# Reworking a nanobody against a DUF4258 domain-containing protein

The target is a DUF4258 domain-containing protein from Amycolatopsis.

Target sequence: MPDPGYPHEIEYRHERARGYREHVYTERVDDMGFCLEHHKDRREAWLARYTGACAEDYFRRVRPRRGTWVVSVYRLLESDRMHLVTIRMTWPARKSGDHPSEKPAPGRR

Starting nanobody, with residues counted sequentially along the chain: QVQLQESGGGLVQPGGSLRLSCAASGSISFIYAAGWYRQTPGNQRELVATILGRGLTYYADSLKGRFTISRENAENTVYLQMNSLKPEDTAIYYCKYLLYGADGSLKPYWGQGTQVTVSS

Predicted starting complex, target first:
């Protein structure tokens, strides 16, 4: 039987200055329902937490340029992709307990 | 080269408990995510629970809080504690890891499955 799947991409962009973002890395995840399957009532909060955890893992593994990062998740469809969540994070995290901002993509507010 | 093996399944009465284990043979890279699925004949595999490498967990609503996924970092072993078992929990349970492949992408690896039977 074919496995159910939620293939998705996690896109990492570095914000060099006020609104100028450089694409740095895209990670393809062949998710079999692990990460994107969720209840409607908690979906936004879960997606933000998931994306933050993915980004922290990426940052710790790669140790990229310091500063503000914009991280987005897209579910991959046959001929298109669907935006799910975008968050902004500071790397390294600030000492005073700062955490990633949960901002949707432009036009989703 | 990575092989996952489930253990801990078996026959149990309704209301009972089982603890499933999933262990990898060989040397493995960082475990990005792991989880458990279950499957009955003629149906698709159903996600049961998942745990990310940093401990974030998710459960299918059909479990109603009866199952707990956990991980022992030192052993690269993932567990599923199943309590208050019901006949509808009868299935083959598979574990799955997401690991980094040689090309840097995340790849799924599946276990062989372990039978859980809850007799009424």

Everything below, structures and outcomes alike, comes out of a structure prediction model; nobody has measured binding for any of these designs.

## 1. R54S

Problem: R54 sits in CDR2 of the starting design, which is the first incumbent. The mutation R54S replaces a long, positively charged side chain with a small, neutral, polar one. How does predicted binding respond?

Solution: R54S is predicted to be tolerated, with binding about the same, so the incumbent stays as it is. R54 lies against the target's R60, a residue of like charge. S54 makes only slight contact with the target's A53 and D57. Elsewhere, the binder's Y58 loses its contact with E37 and W110 its contact with D3. Perhaps the relief from like charge roughly offsets the lost contacts.

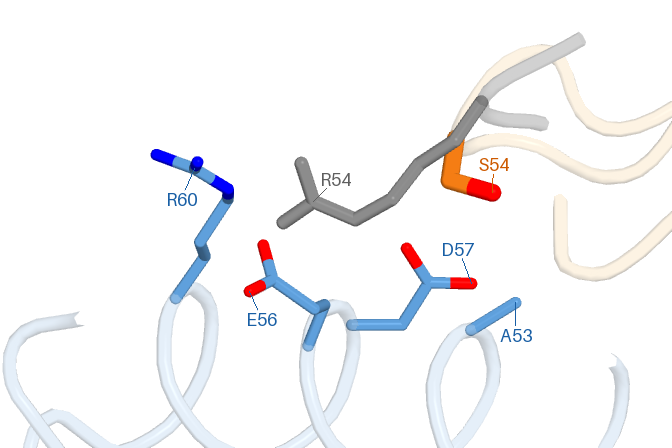
Close-up of R54S, with the old side chain in gray, the new one in orange and the target's A53, E56, D57 and R60 in blue. Only one of the repeated predictions is pictured each time, with dashes for its possible hydrogen bonds; the text follows the consensus of the predictions, so the two can differ.

## 2. Y32L and Y58R

Problem: This variant carries two mutations. Y32L, in CDR1, trades an aromatic side chain for a smaller apolar one; Y58R, in CDR2, trades an aromatic for a long, positively charged one. Does the pair help or hurt?

Solution: The pair ranks better than the incumbent and is carried forward. Y58 hydrogen-bonds to the backbone of the target's E37 and rests against E37 and W46. R58 keeps those contacts, adds F34, forms a salt bridge with E37, and hydrogen-bonds to the backbone of G33, F34 and E37. At position 32, contact moves from the target's C54 to D57. The binder's D61 loses its salt bridge with R42. Arginine's positive charge suits the acidic E37, which may contribute, but the two mutations were never separated.

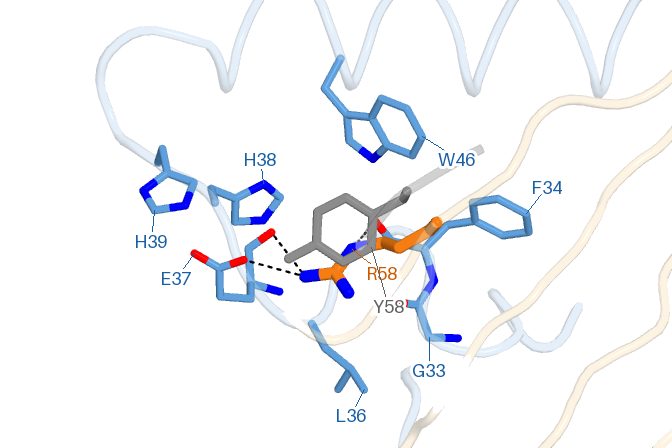
Close-up of Y58R with the target's G33, F34, L36, E37, H38, H39 and W46.

## 3. T50M

Problem: T50 is a CDR2 residue. T50M swaps a small, partly polar side chain for a longer, apolar one. Is the change predicted to be advantageous, tolerated or damaging?

Solution: It is predicted to bind more weakly, and T50 stays. In the incumbent, T50 touches the target's M32 and F34. With M50, the model no longer settles on a reliable placement, so there are no new contacts to interpret. Methionine is apolar, as are its would-be neighbors, so polarity offers no obvious objection; its extra length may simply fit poorly.

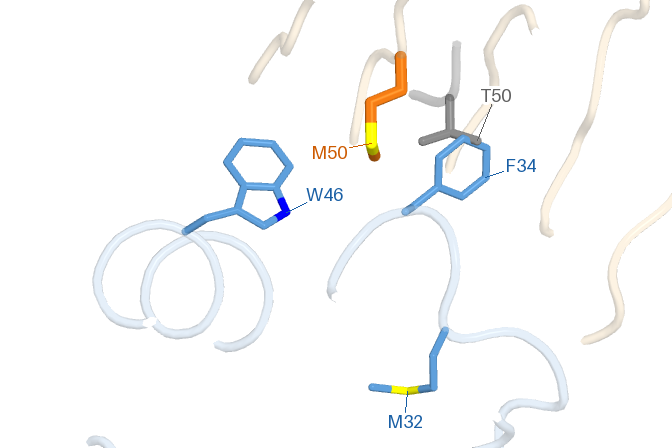
Close-up of T50M with the target's M32, F34 and W46.

## 4. F30R

Problem: F30 lies in CDR1. F30R replaces a bulky aromatic with a positively charged side chain. Which way does computed binding go?

Solution: It goes up, and R30 joins the incumbent. F30 rests against the target's D57 and R61. R30 still touches R61, despite the like charge, and now forms a salt bridge with D57. In CDR3, L98 gains contact with D30 and Y100 a hydrogen bond to D57, while R58 loses its hydrogen bond to the backbone of G33 and K96 its salt bridge with D3. The likely benefit is the pairing of opposite charges at D57, which seems to outweigh the nearby R61.

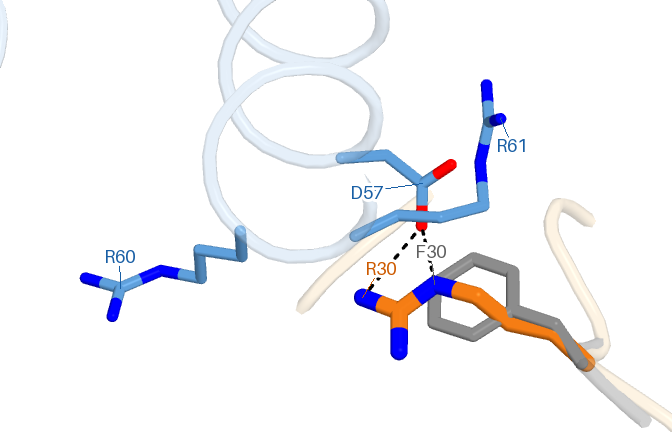
Close-up of F30R with the target's D57, R60 and R61.

## 5. L52E

Problem: L52 is in CDR2. L52E exchanges an apolar side chain for a negatively charged one. What should happen to predicted binding?

Solution: This mutation is predicted to be severely damaging, and L52 is kept. The leucine nestles against the target's Y50, A53 and C54, all on a helix. With E52, the model finds no pose it can trust. A plausible reason is that a charged side chain is poorly suited to such a largely apolar surface.

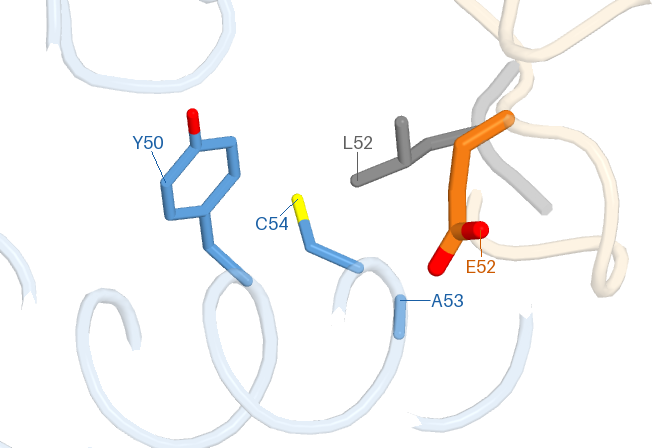
Close-up of L52E, the variant laid onto the earlier design's pose, with the target's Y50, A53 and C54.

## 6. A33S and R58N

Problem: Two mutations arrive together. A33S adds a small polar group in CDR1, and R58N replaces the arginine in CDR2 with a shorter, neutral, polar side chain. Does this variant displace the incumbent?

Solution: No, it ranks worse, and both mutations are dropped. A33 touches the target's M32, whereas S33 keeps no lasting contact. R58 hydrogen-bonds to the backbone of F34, L36 and E37 and touches F34 and W46; N58 retains W46 but otherwise turns to H38, including a hydrogen bond. The pose also shifts, bringing gains such as a K96 salt bridge with D31 and losses such as T50's contact with M32. Asparagine's shorter reach may matter, though the pair cannot be untangled.

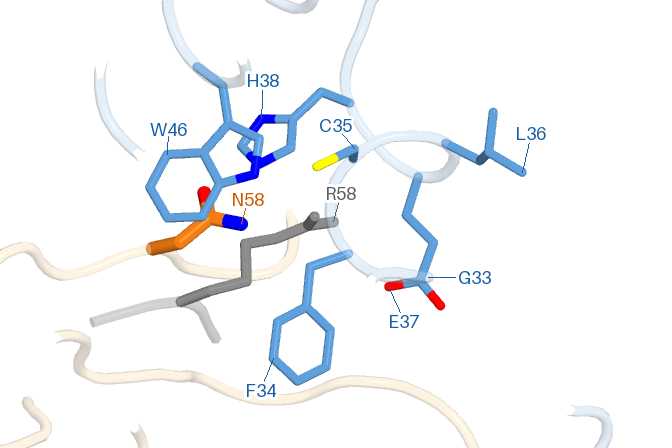
Close-up of R58N with the target's G33, F34, C35, L36, E37, H38 and W46.

## 7. K96R

Problem: K96 is in CDR3. K96R keeps the positive charge but changes the shape and size of the group that carries it. Is that an even exchange?

Solution: Not according to the model: K96R is expected to hurt, and the lysine stays. K96 forms a salt bridge with the target's D30 and rests against M32. R96 keeps only the M32 contact. Since both side chains are positive, charge alone cannot explain the loss; the larger arginine may be less well placed here.

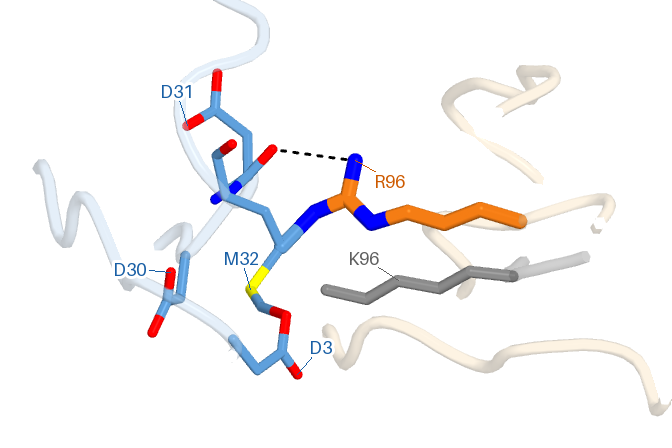
Close-up of K96R with the target's D3, D30, D31 and M32.

## 8. G104I

Problem: G104 is a CDR3 glycine. G104I gives it a branched, apolar side chain. What does the added bulk do?

Solution: Computed binding goes down, so the glycine remains. G104 makes only marginal contact with the target's Y25, and I104 makes none that lasts. The larger changes are elsewhere: L98 loses D30, Y100 loses its hydrogen bond to D57, and D61 no longer sits near the like-charged E37. Bulk at 104 may disturb neighboring parts of the loop.

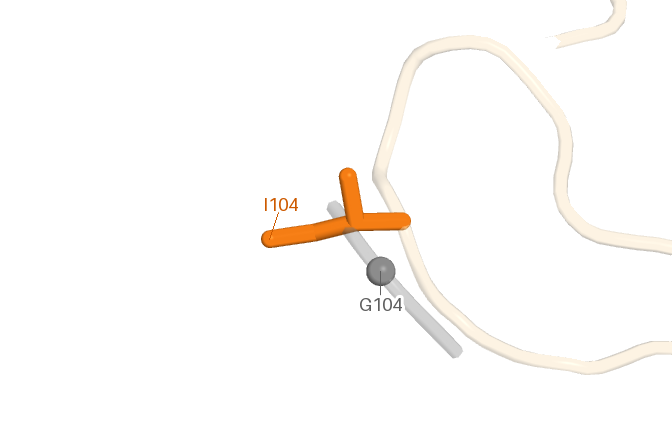
Close-up of G104I, where no target residue is close enough to be drawn.

## 9. T50R

Problem: Position 50 in CDR2 is tested again. T50R introduces a long, positively charged side chain. Can the target accommodate it?

Solution: Poorly, it seems: the variant is predicted to bind more weakly, and T50 is retained. T50 touches the target's M32, while R50 reaches F34 and W46. The pose shifts, bringing R58 near the like-charged R42. K96 gains a salt bridge with D3, but L52 loses A53, L56 loses F34, and R54 loses a salt bridge with E56. The larger side chain may crowd its CDR2 neighbors.

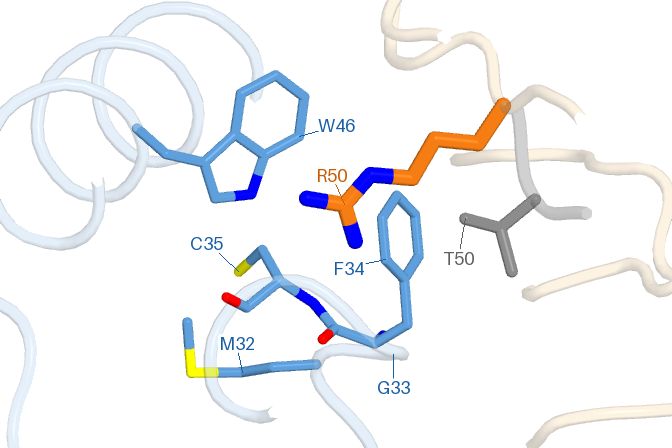
Close-up of T50R with the target's M32, G33, F34, C35 and W46.

## 10. A34I

Problem: A34 is in CDR1. A34I enlarges a small apolar side chain without changing its polarity. Does the added size pay off?

Solution: It does not; A34I ranks worse and is set aside. Both A34 and I34 make only marginal contact with the target's M32. K96 gains a salt bridge with D3, while R54 loses one with E56. These contacts do not explain the drop.

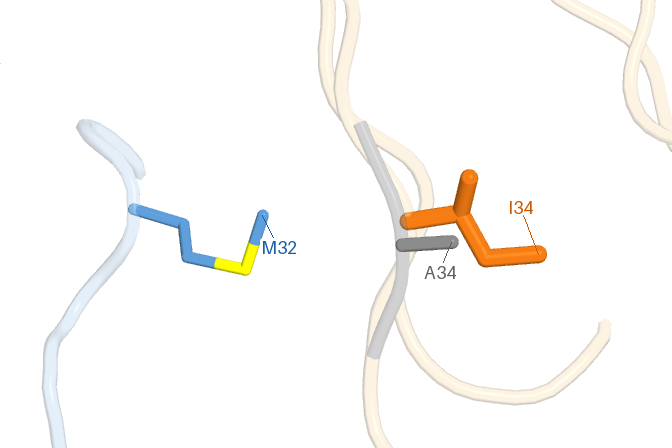
Close-up of A34I with the target's M32.

## 11. Y100Q

Problem: Y100 belongs to CDR3. Y100Q replaces a large aromatic side chain with a smaller, neutral, polar one. What is the predicted effect?

Solution: The mutation is predicted to be advantageous, and Q100 enters the incumbent. That is surprising from local contacts alone: Y100 hydrogen-bonds to the target's E27, D57 and R61, while Q100 holds no lasting contact. But the pose shifts. R30 gains a salt bridge with E27, A33 meets F34, and K96 pairs with D31. In exchange, T50 loses M32, and L56 and R58 lose F34. Removing the bulky tyrosine may leave room for R30 to engage E27.

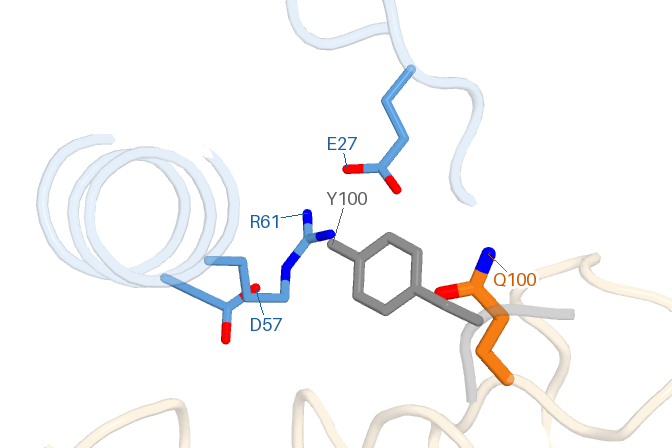
Close-up of Y100Q with the target's E27, D57 and R61.

## 12. R30V and L52W

Problem: In CDR1, R30V removes a positive charge and leaves a small apolar side chain. In CDR2, L52W installs a much larger aromatic. What does the combination do?

Solution: It is predicted to bind far more weakly, and neither mutation is kept. R30 has salt bridges with the target's E27 and D57; V30 touches only R61. W52 gives up A53 but keeps Y50 and adds D31, M32, F34 and C54. The pose shifts, R45 gains a salt bridge with D3, and K96 loses its own with D31. More contacts at 52 evidently do not rescue the variant. Losing the charge at 30 is one likely factor, but the mutations came together.

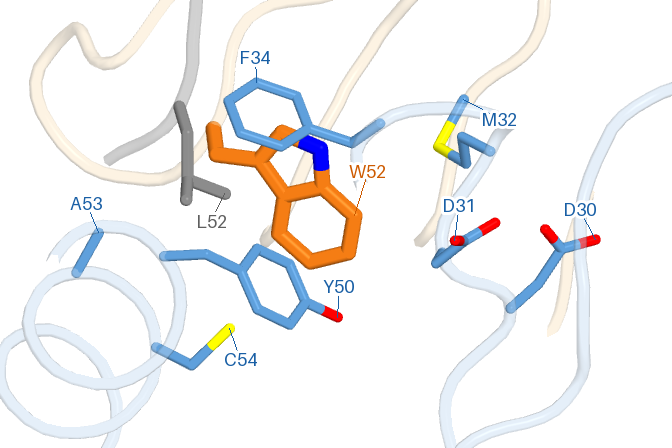
Close-up of L52W with the target's D30, D31, M32, F34, Y50, A53 and C54.

## 13. L98Y

Problem: L98 lies in CDR3. L98Y brings in an aromatic ring and a hydroxyl group. Is that a gain?

Solution: The prediction says otherwise: binding is weaker, and L98 stays. The leucine rests against the target's V29 and F34. Y98 keeps V29, loses F34, and picks up D30 and D31, with hydrogen bonds to the backbone of both. The new polar contacts apparently do not make up for the lost apolar one.

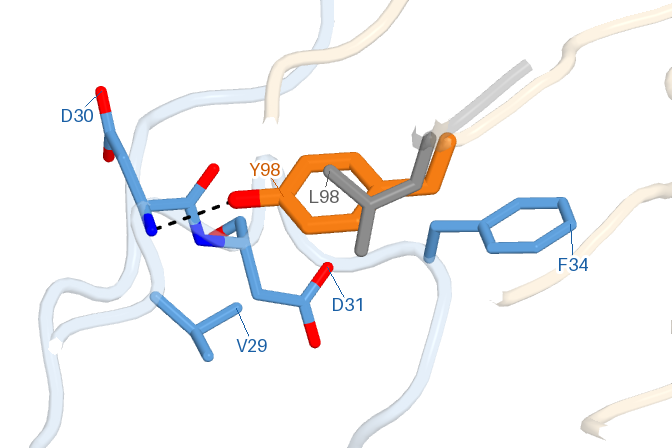
Close-up of L98Y with the target's V29, D30, D31 and F34.

## 14. L52I

Problem: Position 52 in CDR2 returns with a subtle change. L52I keeps the side chain apolar and the same size, altering only where it branches. Can so little matter?

Solution: In the model it matters a great deal: L52I ranks far better and is carried forward. L52 touches the target's Y50 and A53. I52 keeps both and adds F34 and W46, while K107 in CDR3 gains contact with D30. The isoleucine's shape may simply match this apolar patch more closely.

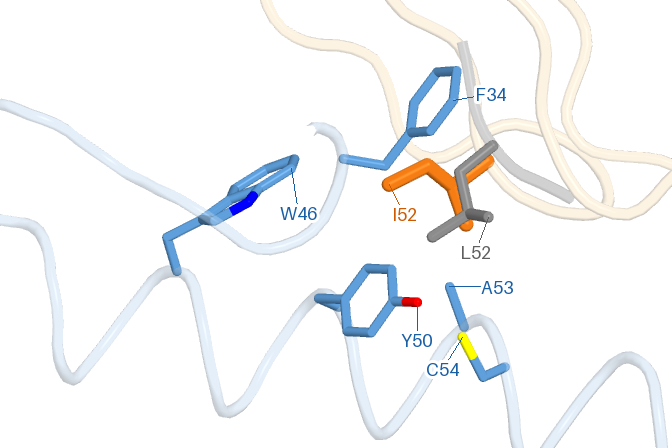
Close-up of L52I with the target's F34, W46, Y50, A53 and C54.

## 15. R30M

Problem: R30M, in CDR1, replaces the arginine with a fairly long but uncharged side chain. Is length enough?

Solution: Apparently not, since R30M is predicted to be severely damaging, and R30 stays. The arginine forms salt bridges with the target's E27 and D57 and lies against R61. With M30, the model offers no dependable pose. The likeliest reason is the missing positive charge, which methionine cannot supply to two acidic partners.

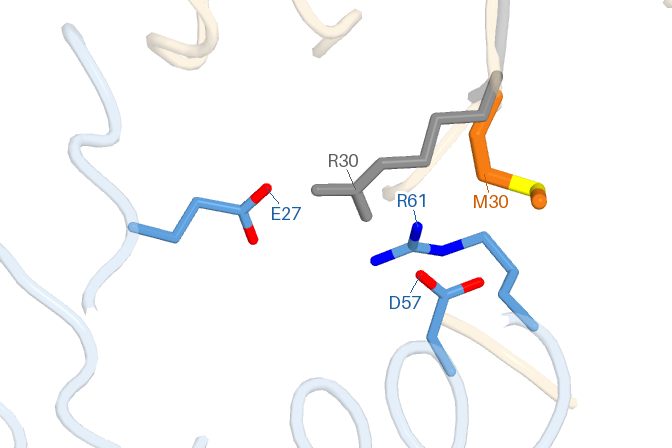
Close-up of R30M, the variant laid onto the earlier design's pose, with the target's E27, D57 and R61.

## 16. T57W and R58K

Problem: Two neighboring CDR2 positions change together. T57W introduces a large aromatic, and R58K keeps the positive charge on a different side chain. How does the variant compare with the incumbent?

Solution: It ranks worse, and the incumbent stands. T57 makes marginal contact with the target's W46; W57 instead meets K103 and P104. K58 preserves the salt bridge with E37 and the contact with W46, but loses arginine's hydrogen bonds to the backbone of F34 and L36. The pose shifts, and K96 loses D31 and F34. Lysine has fewer hydrogen-bonding groups than arginine, which may contribute, though T57W could be equally responsible.

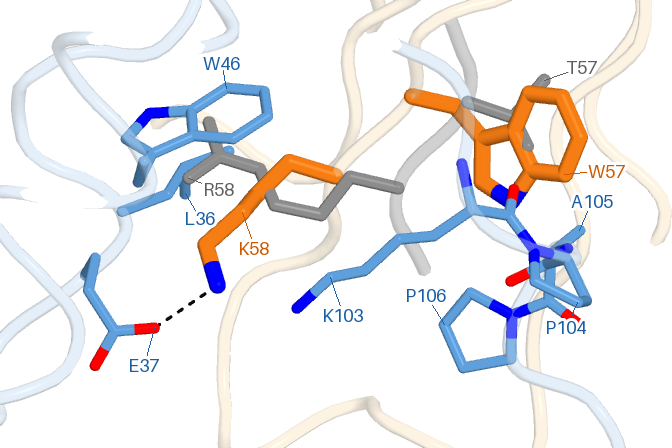
Close-up of T57W and R58K with the target's L36, E37, W46, K103, P104, A105 and P106.

## The final design

The best design is therefore the incumbent from variant 14, carrying F30R, Y32L, L52I, Y58R and Y100Q. It is predicted to bind far more tightly than the starting nanobody.

Final sequence: QVQLQESGGGLVQPGGSLRLSCAASGSISRILAAGWYRQTPGNQRELVATIIGRGLTRYADSLKGRFTISRENAENTVYLQMNSLKPEDTAIYYCKYLLQGADGSLKPYWGQGTQVTVSS

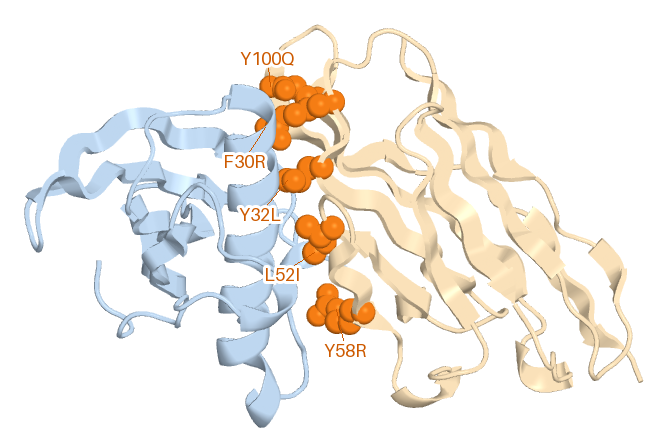
The whole final complex, with the target in pale blue, the binder in pale orange and the side chains that differ from the start as orange spheres.

## What this target wants from a binder

The predictions favor a positive charge at binder position 30, where arginine faces the target's E27 and D57; both uncharged replacements rank far worse, though one came with a second mutation. Position 52 favors a compact apolar side chain against F34, W46, Y50 and A53. Isoleucine outranks leucine there, glutamate is severely damaging, and tryptophan fails only in a combined test.

At position 58, arginine looks best suited to E37 and the nearby backbone, but every test there included another mutation. Position 96 favors lysine, near the acidic D3 and D31, over arginine. Position 98 favors leucine, against V29 and F34, over tyrosine.

Some positions seem to want restraint. Threonine at 50 outranks both longer replacements, and A34 and G104 each rank worse when enlarged to isoleucine. At 100, glutamine outranks tyrosine despite touching nothing, a reminder that a side chain's own contacts are not the whole story. Position 54 appears tolerant, at least in the starting design. The predictions advise against acid in the apolar patch, loss of charge at 30, and bulk added merely to gain contacts.